Q: The target is the Knr4/Smi1-like domain-containing protein from Arenicella chitinivorans.

Target sequence: MKQIDKIIDDLKHKYSTVEVGKGVDELELKSVEKKLSVTFPADYKYFLMKYGYLASDGPDILGLGCDPDYDEYYSMLFFTLYDRNGEVPTFFTPRPANTVIVGAYGGGGHFFLHCEESSRSGAVELLLDELNGKPDKLKWQSFTEYLAHYA

Starting minibinder: MSIVKQHREEIFEYFAELEELGEEINELIENGESFDETFDEMLDTINELEELLEELYEQVSERASKKMIKVYQDQAAFYARLLDEVEANYG

In silico complex, binder last:
Amino acid sequence: MKQIDKIIDDLKHKYSTVEVGKGVDELELKSVEKKLSVTFPADYKYFLMKYGYLASDGPDILGLGCDPDYDEYYSMLFFTLYDRNGEVPTFFTPRPANTVIVGAYGGGGHFFLHCEESSRSGAVELLLDELNGKPDKLKWQSFTEYLAHYA
Amino acid sequence: MSIVKQHREEIFEYFAELEELGEEINELIENGESFDETFDEMLDTINELEELLEELYEQVSERASKKMIKVYQDQAAFYARLLDEVEANYG
């Protein structure tokens, strides 16, 4: 997990403002896994526990530990639940249940992290917001690779 | 609590109404019936939502709040594109 710490340091040098959260403890992390019916990959767990989320003038990395007095823009839990449950009328085709949203794409879409027990576990892929829900070809083999591509 | 979060229920009510109006337009088209009144109501509702979102954007300074408003603005723009498609194909 030293790779994630180095990538975060690199992002702080590359972008003018980078803010991270406080992180969450293992009890909160397990509660969220149960609520979402997922198993987070080890590198994303490390990020959630140490950093929580990342806000910047460049990438935003959604996670946990957001201040309840502010908007939930940085909340992976908020966006994943609303995408799955349709509580906000959205135009996104429902995504597989074993994914979570880790970022928004400025061209209309979201980055999904796979959190299932399969060969796809830990992969990140872009899914566009188009009416037909056509998947994009942008894909990373792990959360660490996804995070690193911004550095 | 941010002013954007305080208006979240109102914004979600706008989105729910826009979904209902869009479904009504589709039904009218399938039945070969006029959708003009429903189209105009949906357009007015989009404009009201866009005005609210612009007002909120000018009142906030926090990065999270501004970014959340942009998410809502992108969704409102999607409804506007749906109306543009309806007019192009059936107007």
């Amino acid at each position: 997990m030293k790779q994630i710490d180095k990538i975060i340091d690199d992002l702080k040098h590359k972008y003018s403002t980078v803010e991270v959260g406080k992180g969450v403890d293992e009890l909160e992390l397990k509660s969220v896994e149960k609520k979402l019916s997922v198993t987070f990959p080890a590198d994303y767990k490390y990020f959630l526990m140490k950093y929580g989320y990342l806000a910047s003038d460049g990438p935003d990395i959604l996670g946990l530990g957001c201040d309840p007095d502010y908007d939930e823009y940085y909340s992976m839990l908020f966006f994943t639940l609303y995408d799955r449950n349709g509580e906000v009328p959205t135009f996104f085709t429902p995504r597989p249940a074993n994914t979570v949203i880790v970022g928004a794409y400025g061209g209309g879409g979201h980055f999904f992290l796979h959190c299932e027990e399969s060969s796809r576990s830990g992969a990140v892929e872009l899914l566009l917001d188009e009416l037909n829900g056509k998947p994009d070809k942008l894909k990373w083999q792990s959360f660490t690779e996804y995070l690193a591509h911004y550095a | 609590m941010s002013i954007v979060k305080q208006h979240r229920e109102e914004i979600f009510e706008y989105f729910a109404e826009l979904e209902e109006l869009g479904e009504e337009i589709n039904e009218l088209i399938e039945n070969g019936e006029s959708f003009d009144e429903t189209f105009d109501e949906m357009l007015d509702t989009i404009n009201e939502l866009e005005e609210l979102l612009e007002e909120l954007y000018e009142q906030v300074s926090e990065r999270a709040s501004k970014k959340m408003i942009k998410v809502y603005q992108d969704q409102a723009a999607f409804y506007a594109r749906l109306l543009d498609e309806v007019e192009a194909n059936y107007g």

The structures and binding effects here come from evaluating computer-built interfaces, not from measurement.

With the starting design as the reference, what does F12R do?

A: It is predicted to bind better. Phe12, in the binder's first helix, rests against the target's Tyr82 and Val88. Arginine trades those contacts for a salt bridge with the target's Glu87, and binder Gln75 gains hydrogen bonds to Tyr82 and the Glu87 backbone. A positive charge seems to suit this acidic spot. This mutant becomes the reference.

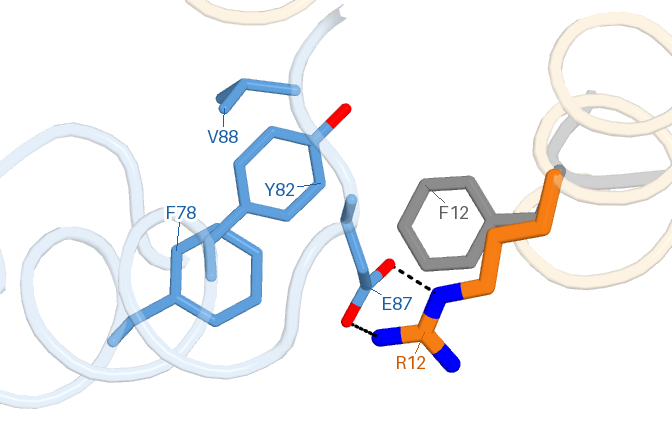
F12R, with the old side chain gray, the new one orange, and target residues Phe78, Tyr82, Glu87 and Val88 blue. Here and below, any dashes link polar atoms that lie close in one sampled model; only those that persist from model to model count as bonds in the text.

Q: What about A64Y+M68Y?

A: Predicted affinity decreases sharply. In the binder's third helix, Ala64 touches the target's Tyr74, while Met68 lies against its Asp71, Tyr73, Phe78 and Phe79. The mutant has no reliable modelled placement. The added rings may crowd the interface, but their effects cannot be separated.

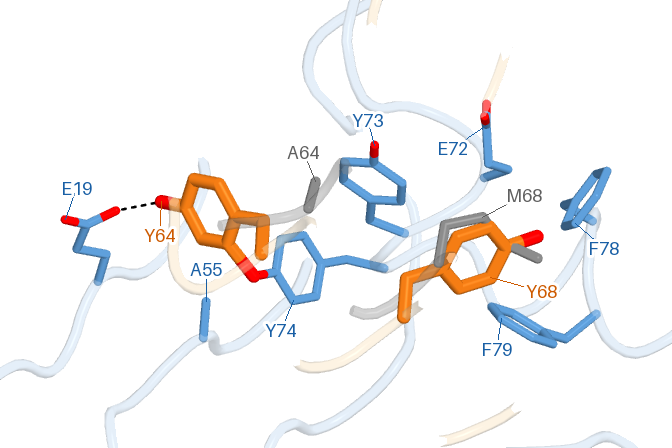
A64Y+M68Y, with target residues including Tyr73, Tyr74, Phe78 and Phe79.

Q: How does K5W fare?

A: It is expected to hurt badly. Binder Lys5, in the first helix, forms a salt bridge with the target's Glu72 and hydrogen-bonds to its Pro68 backbone and Asp71. Tryptophan holds no lasting contact, probably because a bulky, neutral ring is a poor partner for this acidic stretch.

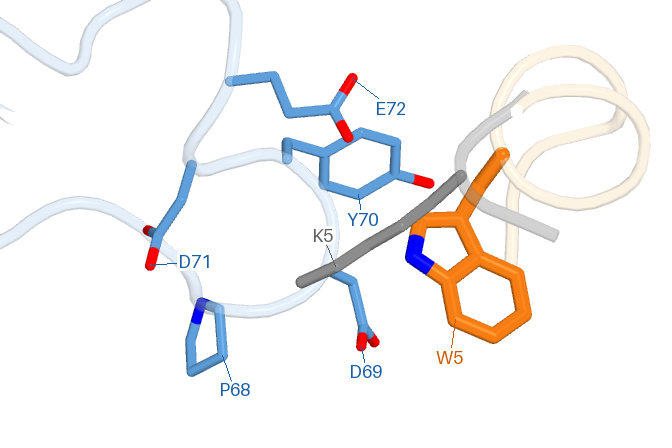
K5W beside target residues Pro68 through Glu72.

Q: And Q75K?

A: This replacement is predicted to diminish binding. Gln75, in the binder's third helix, hydrogen-bonds to the target's Tyr82 and Glu87 backbone and leans on its Pro89. Lysine only grazes the target's Val88 and Thr90, suggesting that it fits this site less closely.

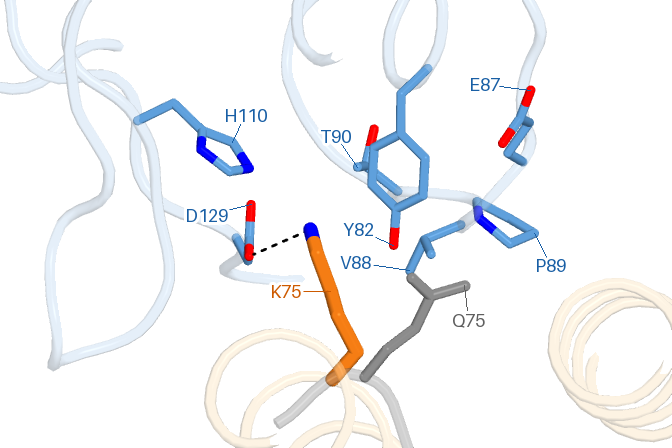
Q75K with target residues including Tyr82, Glu87, Val88, Pro89 and Thr90.

Q: What happens with N26F+Q75K?

A: The pair is predicted to bind worse than the reference. Binder Asn26, in the first helix, has no stable target contact, whereas phenylalanine reaches the target's Phe91. Here Lys75 keeps glutamine's hydrogen bonds and adds a salt bridge to the target's Glu87, so lost hydrogen bonds cannot explain both lysine mutants. Both give up the contact with the target's Pro89, which may matter.

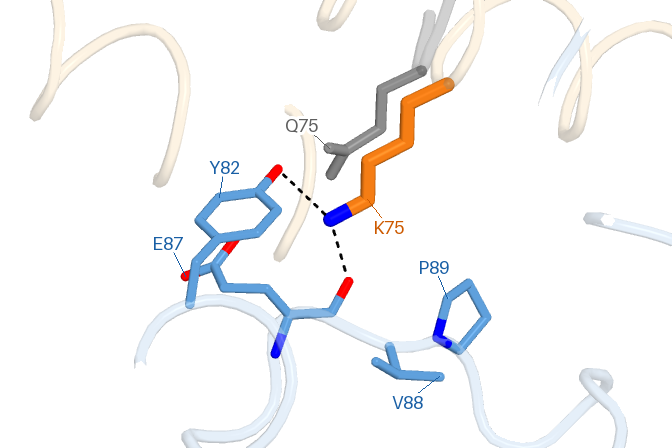
Q75K with target residues Tyr82, Glu87, Val88 and Pro89.

Q: What is the effect of V4Y?

A: Predicted affinity decreases a great deal. Val4, in the binder's first helix, sits against the target's Asp71, while tyrosine hydrogen-bonds to its Glu72. Binder Lys5 loses its salt bridge to Glu72, and binder Arg12 pairs with Glu72 instead of Glu87. The larger ring appears to disturb the surrounding charge pairs.

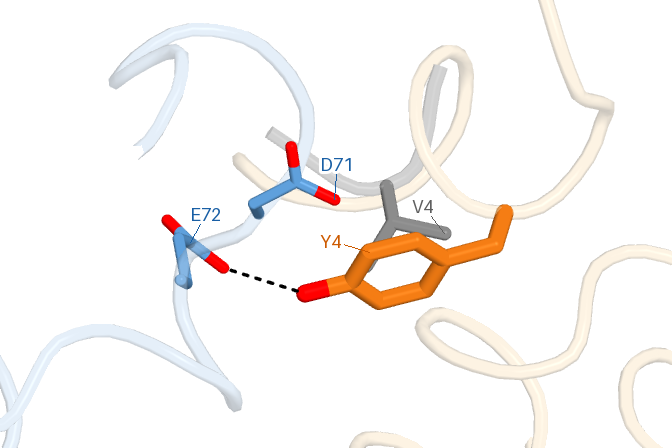
V4Y beside target residues Asp71 and Glu72.

Q: How about S2G?

A: It is expected to hurt. Ser2, in the binder's opening loop, hydrogen-bonds to the target's Asp71. Glycine instead makes a backbone hydrogen bond with the target's Asp69, and farther away binder Glu19 lets go of the target's Thr90. Losing the hydroxyl and loosening the backbone could both contribute.

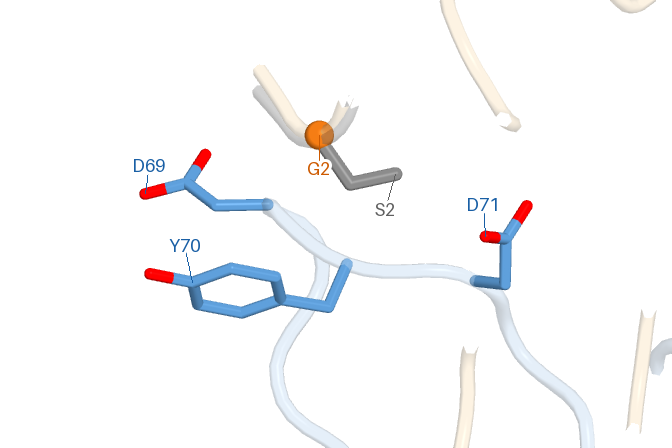
S2G with target residues Asp69, Tyr70 and Asp71.

Q: What does Y72Q+F78Y do?

A: It is predicted to bind far worse. Both positions lie in the binder's third helix. Tyr72 only brushes the target's Tyr82, but binder Phe78 nestles among the target's Pro89, Phe91, Phe92 and Glu130. An added hydroxyl may be unwelcome in that mostly nonpolar patch. However, the mutant's placement is too uncertain to read contacts from, and either replacement could be responsible.

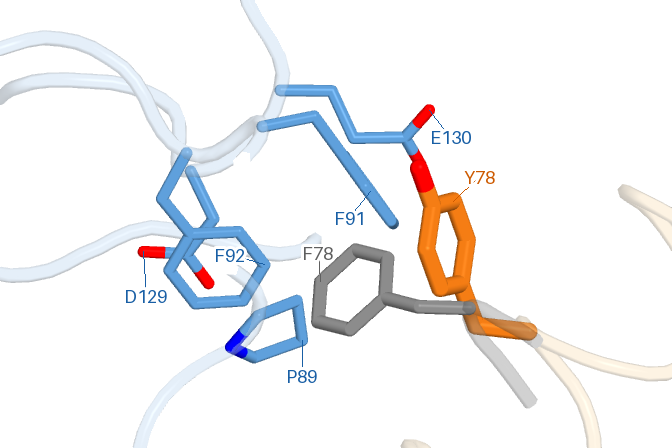
F78Y, with the mutant laid onto the earlier design's pose, near target residues Pro89, Phe91, Phe92, Asp129 and Glu130.

Q: And K5N?

A: Binding is predicted to diminish greatly. Asparagine hydrogen-bonds to the backbone of the target's Pro68 and Asp69, but cannot reproduce lysine's salt bridge with Glu72. Since both a small polar residue and tryptophan fare poorly at binder position 5, lysine's charge and reach probably matter.

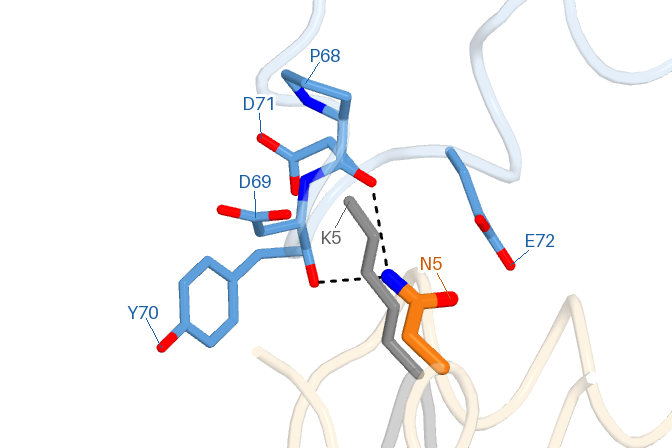
K5N with target residues Pro68 through Glu72.

Q: What about A64K?

A: This replacement is expected to hurt severely. Binder Ala64 fits against the target's Tyr74, and with lysine there no dependable complex emerges. Together with the mutant carrying tyrosine here, this suggests room for only a small side chain.

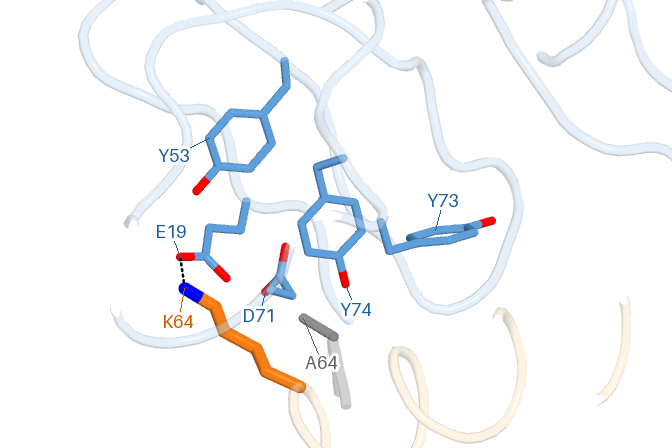
A64K among target residues Glu19, Tyr53, Asp71, Tyr73 and Tyr74.

Q: How does E62R+D74N fare?

A: It is predicted to boost binding. In the binder loop before the third helix, Arg62 keeps glutamate's contact with the target's Tyr70 and adds a salt bridge to its Asp71. Within that helix, Asp74 has no persistent target contact, whereas asparagine hydrogen-bonds to the target's Gly106 backbone and touches Gly108. Binder Lys5 shifts from the target's Glu72 to its Asp69.

Both replacements remove a negative charge facing an acidic target, which plausibly helps, though neither can be credited alone. This mutant, which retains F12R, becomes the reference.

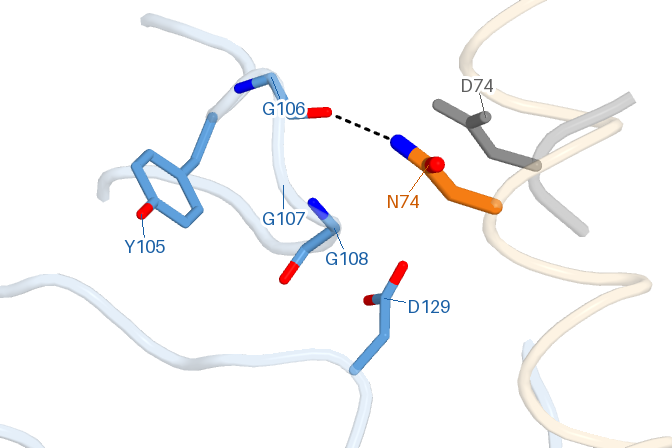
D74N with target residues Tyr105 through Gly108 and Asp129.

Q: What happens with Y79L+L82A?

A: Predicted affinity decreases steeply. In the binder's third helix, Tyr79 covers the target's Pro89, and Leu82 touches its Phe91 and Leu131. Leu79 reaches both Pro89 and Phe91, but Ala82 keeps only Leu131. Binder Glu19 also loses the target's Thr90. The smaller side chains may fill this nonpolar surface less well, though their separate roles are unknown.

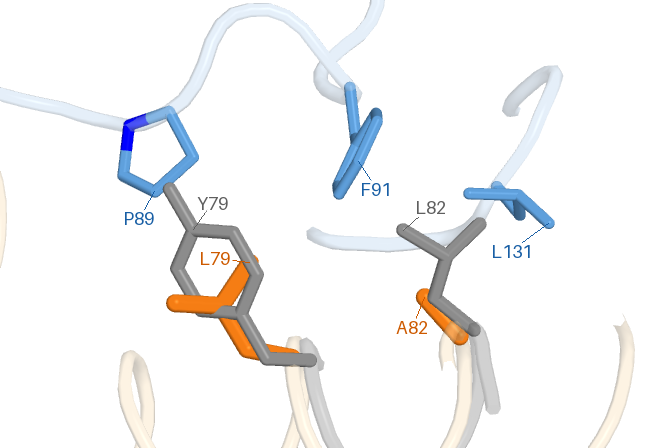
Y79L+L82A with target residues Pro89, Phe91 and Leu131.

Q: What is the effect of M1E?

A: The mutant is predicted to bind much worse. The binder's first residue keeps its backbone hydrogen bond to the target's Tyr70, but glutamate brings a negative charge close to the target's Asp69. Binder Lys5 also stops resting against Asp69. Repulsion is the likely cause.

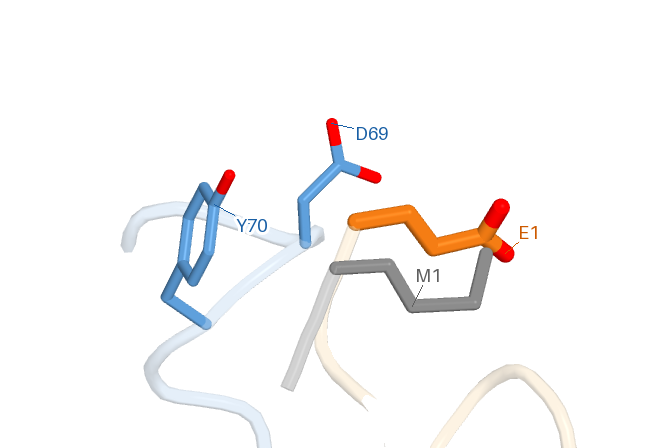
M1E beside target residues Asp69 and Tyr70.

Q: And M68W?

A: It is expected to hurt substantially. Like methionine, tryptophan touches the target's Tyr73, Phe78 and Phe79, but it exchanges Glu72 for Tyr82. Meanwhile binder Arg62 loses its salt bridge to the target's Asp71, and binder Val71 and Leu82 part from the target's Tyr73 and Leu131, respectively. A rigid ring may displace the helix where flexible methionine fits, which is also consistent with the mutant carrying M68Y.

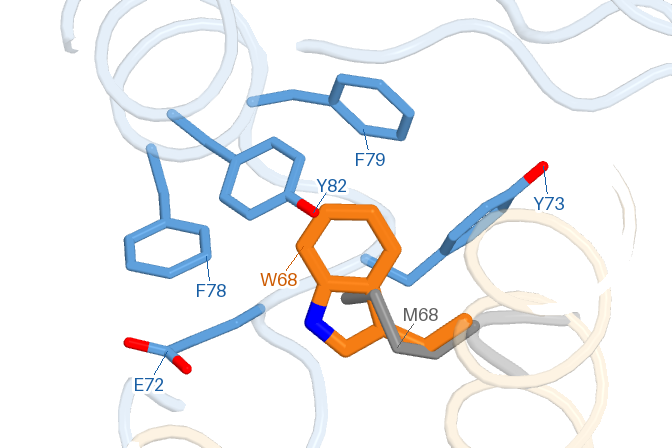
M68W with target residues Glu72, Tyr73, Phe78, Phe79 and Tyr82.

Q: What does N74S+Q75L do?

A: It is predicted to diminish binding greatly. The shorter binder Ser74 loses asparagine's hold on the target's Gly106 and Gly108. Binder Leu75 touches the target's Phe92, but gives up Pro89 and the hydrogen bonds to Tyr82 and Glu87. The two amides seem better matched to these sites, although the loss cannot be assigned to either one.

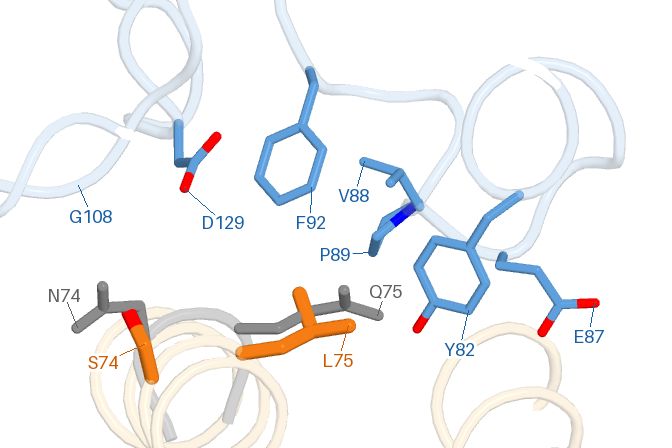
N74S+Q75L with target residues including Tyr82, Glu87, Pro89, Phe92 and Gly108.

Q: Which design is best overall?

A: The one carrying F12R+E62R+D74N. It is predicted to bind far better than the starting design, and its interface is modelled with confidence.

Final sequence: MSIVKQHREEIREYFAELEELGEEINELIENGESFDETFDEMLDTINELEELLEELYEQVSRRASKKMIKVYQNQAAFYARLLDEVEANYG

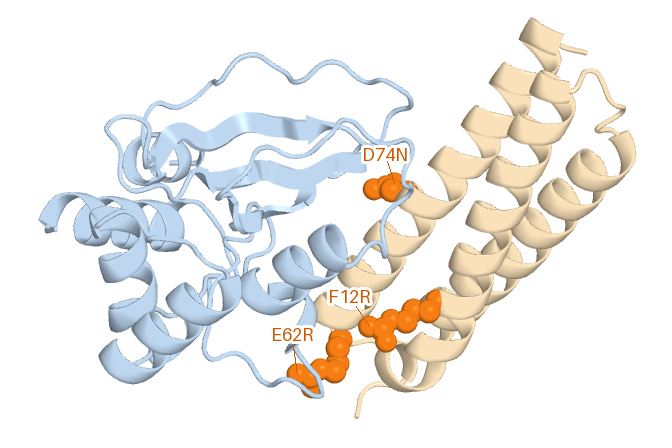
The whole final complex, with the target pale blue, the binder pale orange, and side chains that differ from the start as orange spheres.

Q: What does this target want from a binder?

A: The predictions favor positive charges placed beside its acidic residues: binder Lys5 near Asp69, Arg12 at Glu87 and Arg62 at Asp71. Binder Arg8 and Lys67 pair similarly with the target's Glu72 and Asp60, though neither is varied here.

Along the binder's third helix, they favor small Ala64 against the target's Tyr74 and flexible Met68 against its Tyr73, Phe78 and Phe79. Binder Phe78, Tyr79 and Leu82 cover the target's nonpolar patch of Pro89, Phe91, Phe92 and Leu131, although the evidence for them comes from paired replacements. Neutral amides appear to suit binder positions 74 and 75, which hydrogen-bond to the target's Gly106 backbone and to its Tyr82 and Glu87 backbone, respectively.

The predictions disfavor extra bulk at binder positions 4, 64 and 68, a negative charge at 1, glycine at 2, a neutral residue at 5, and lysine at 75. A new contact is generally not enough when it comes at the expense of those already holding the interface together.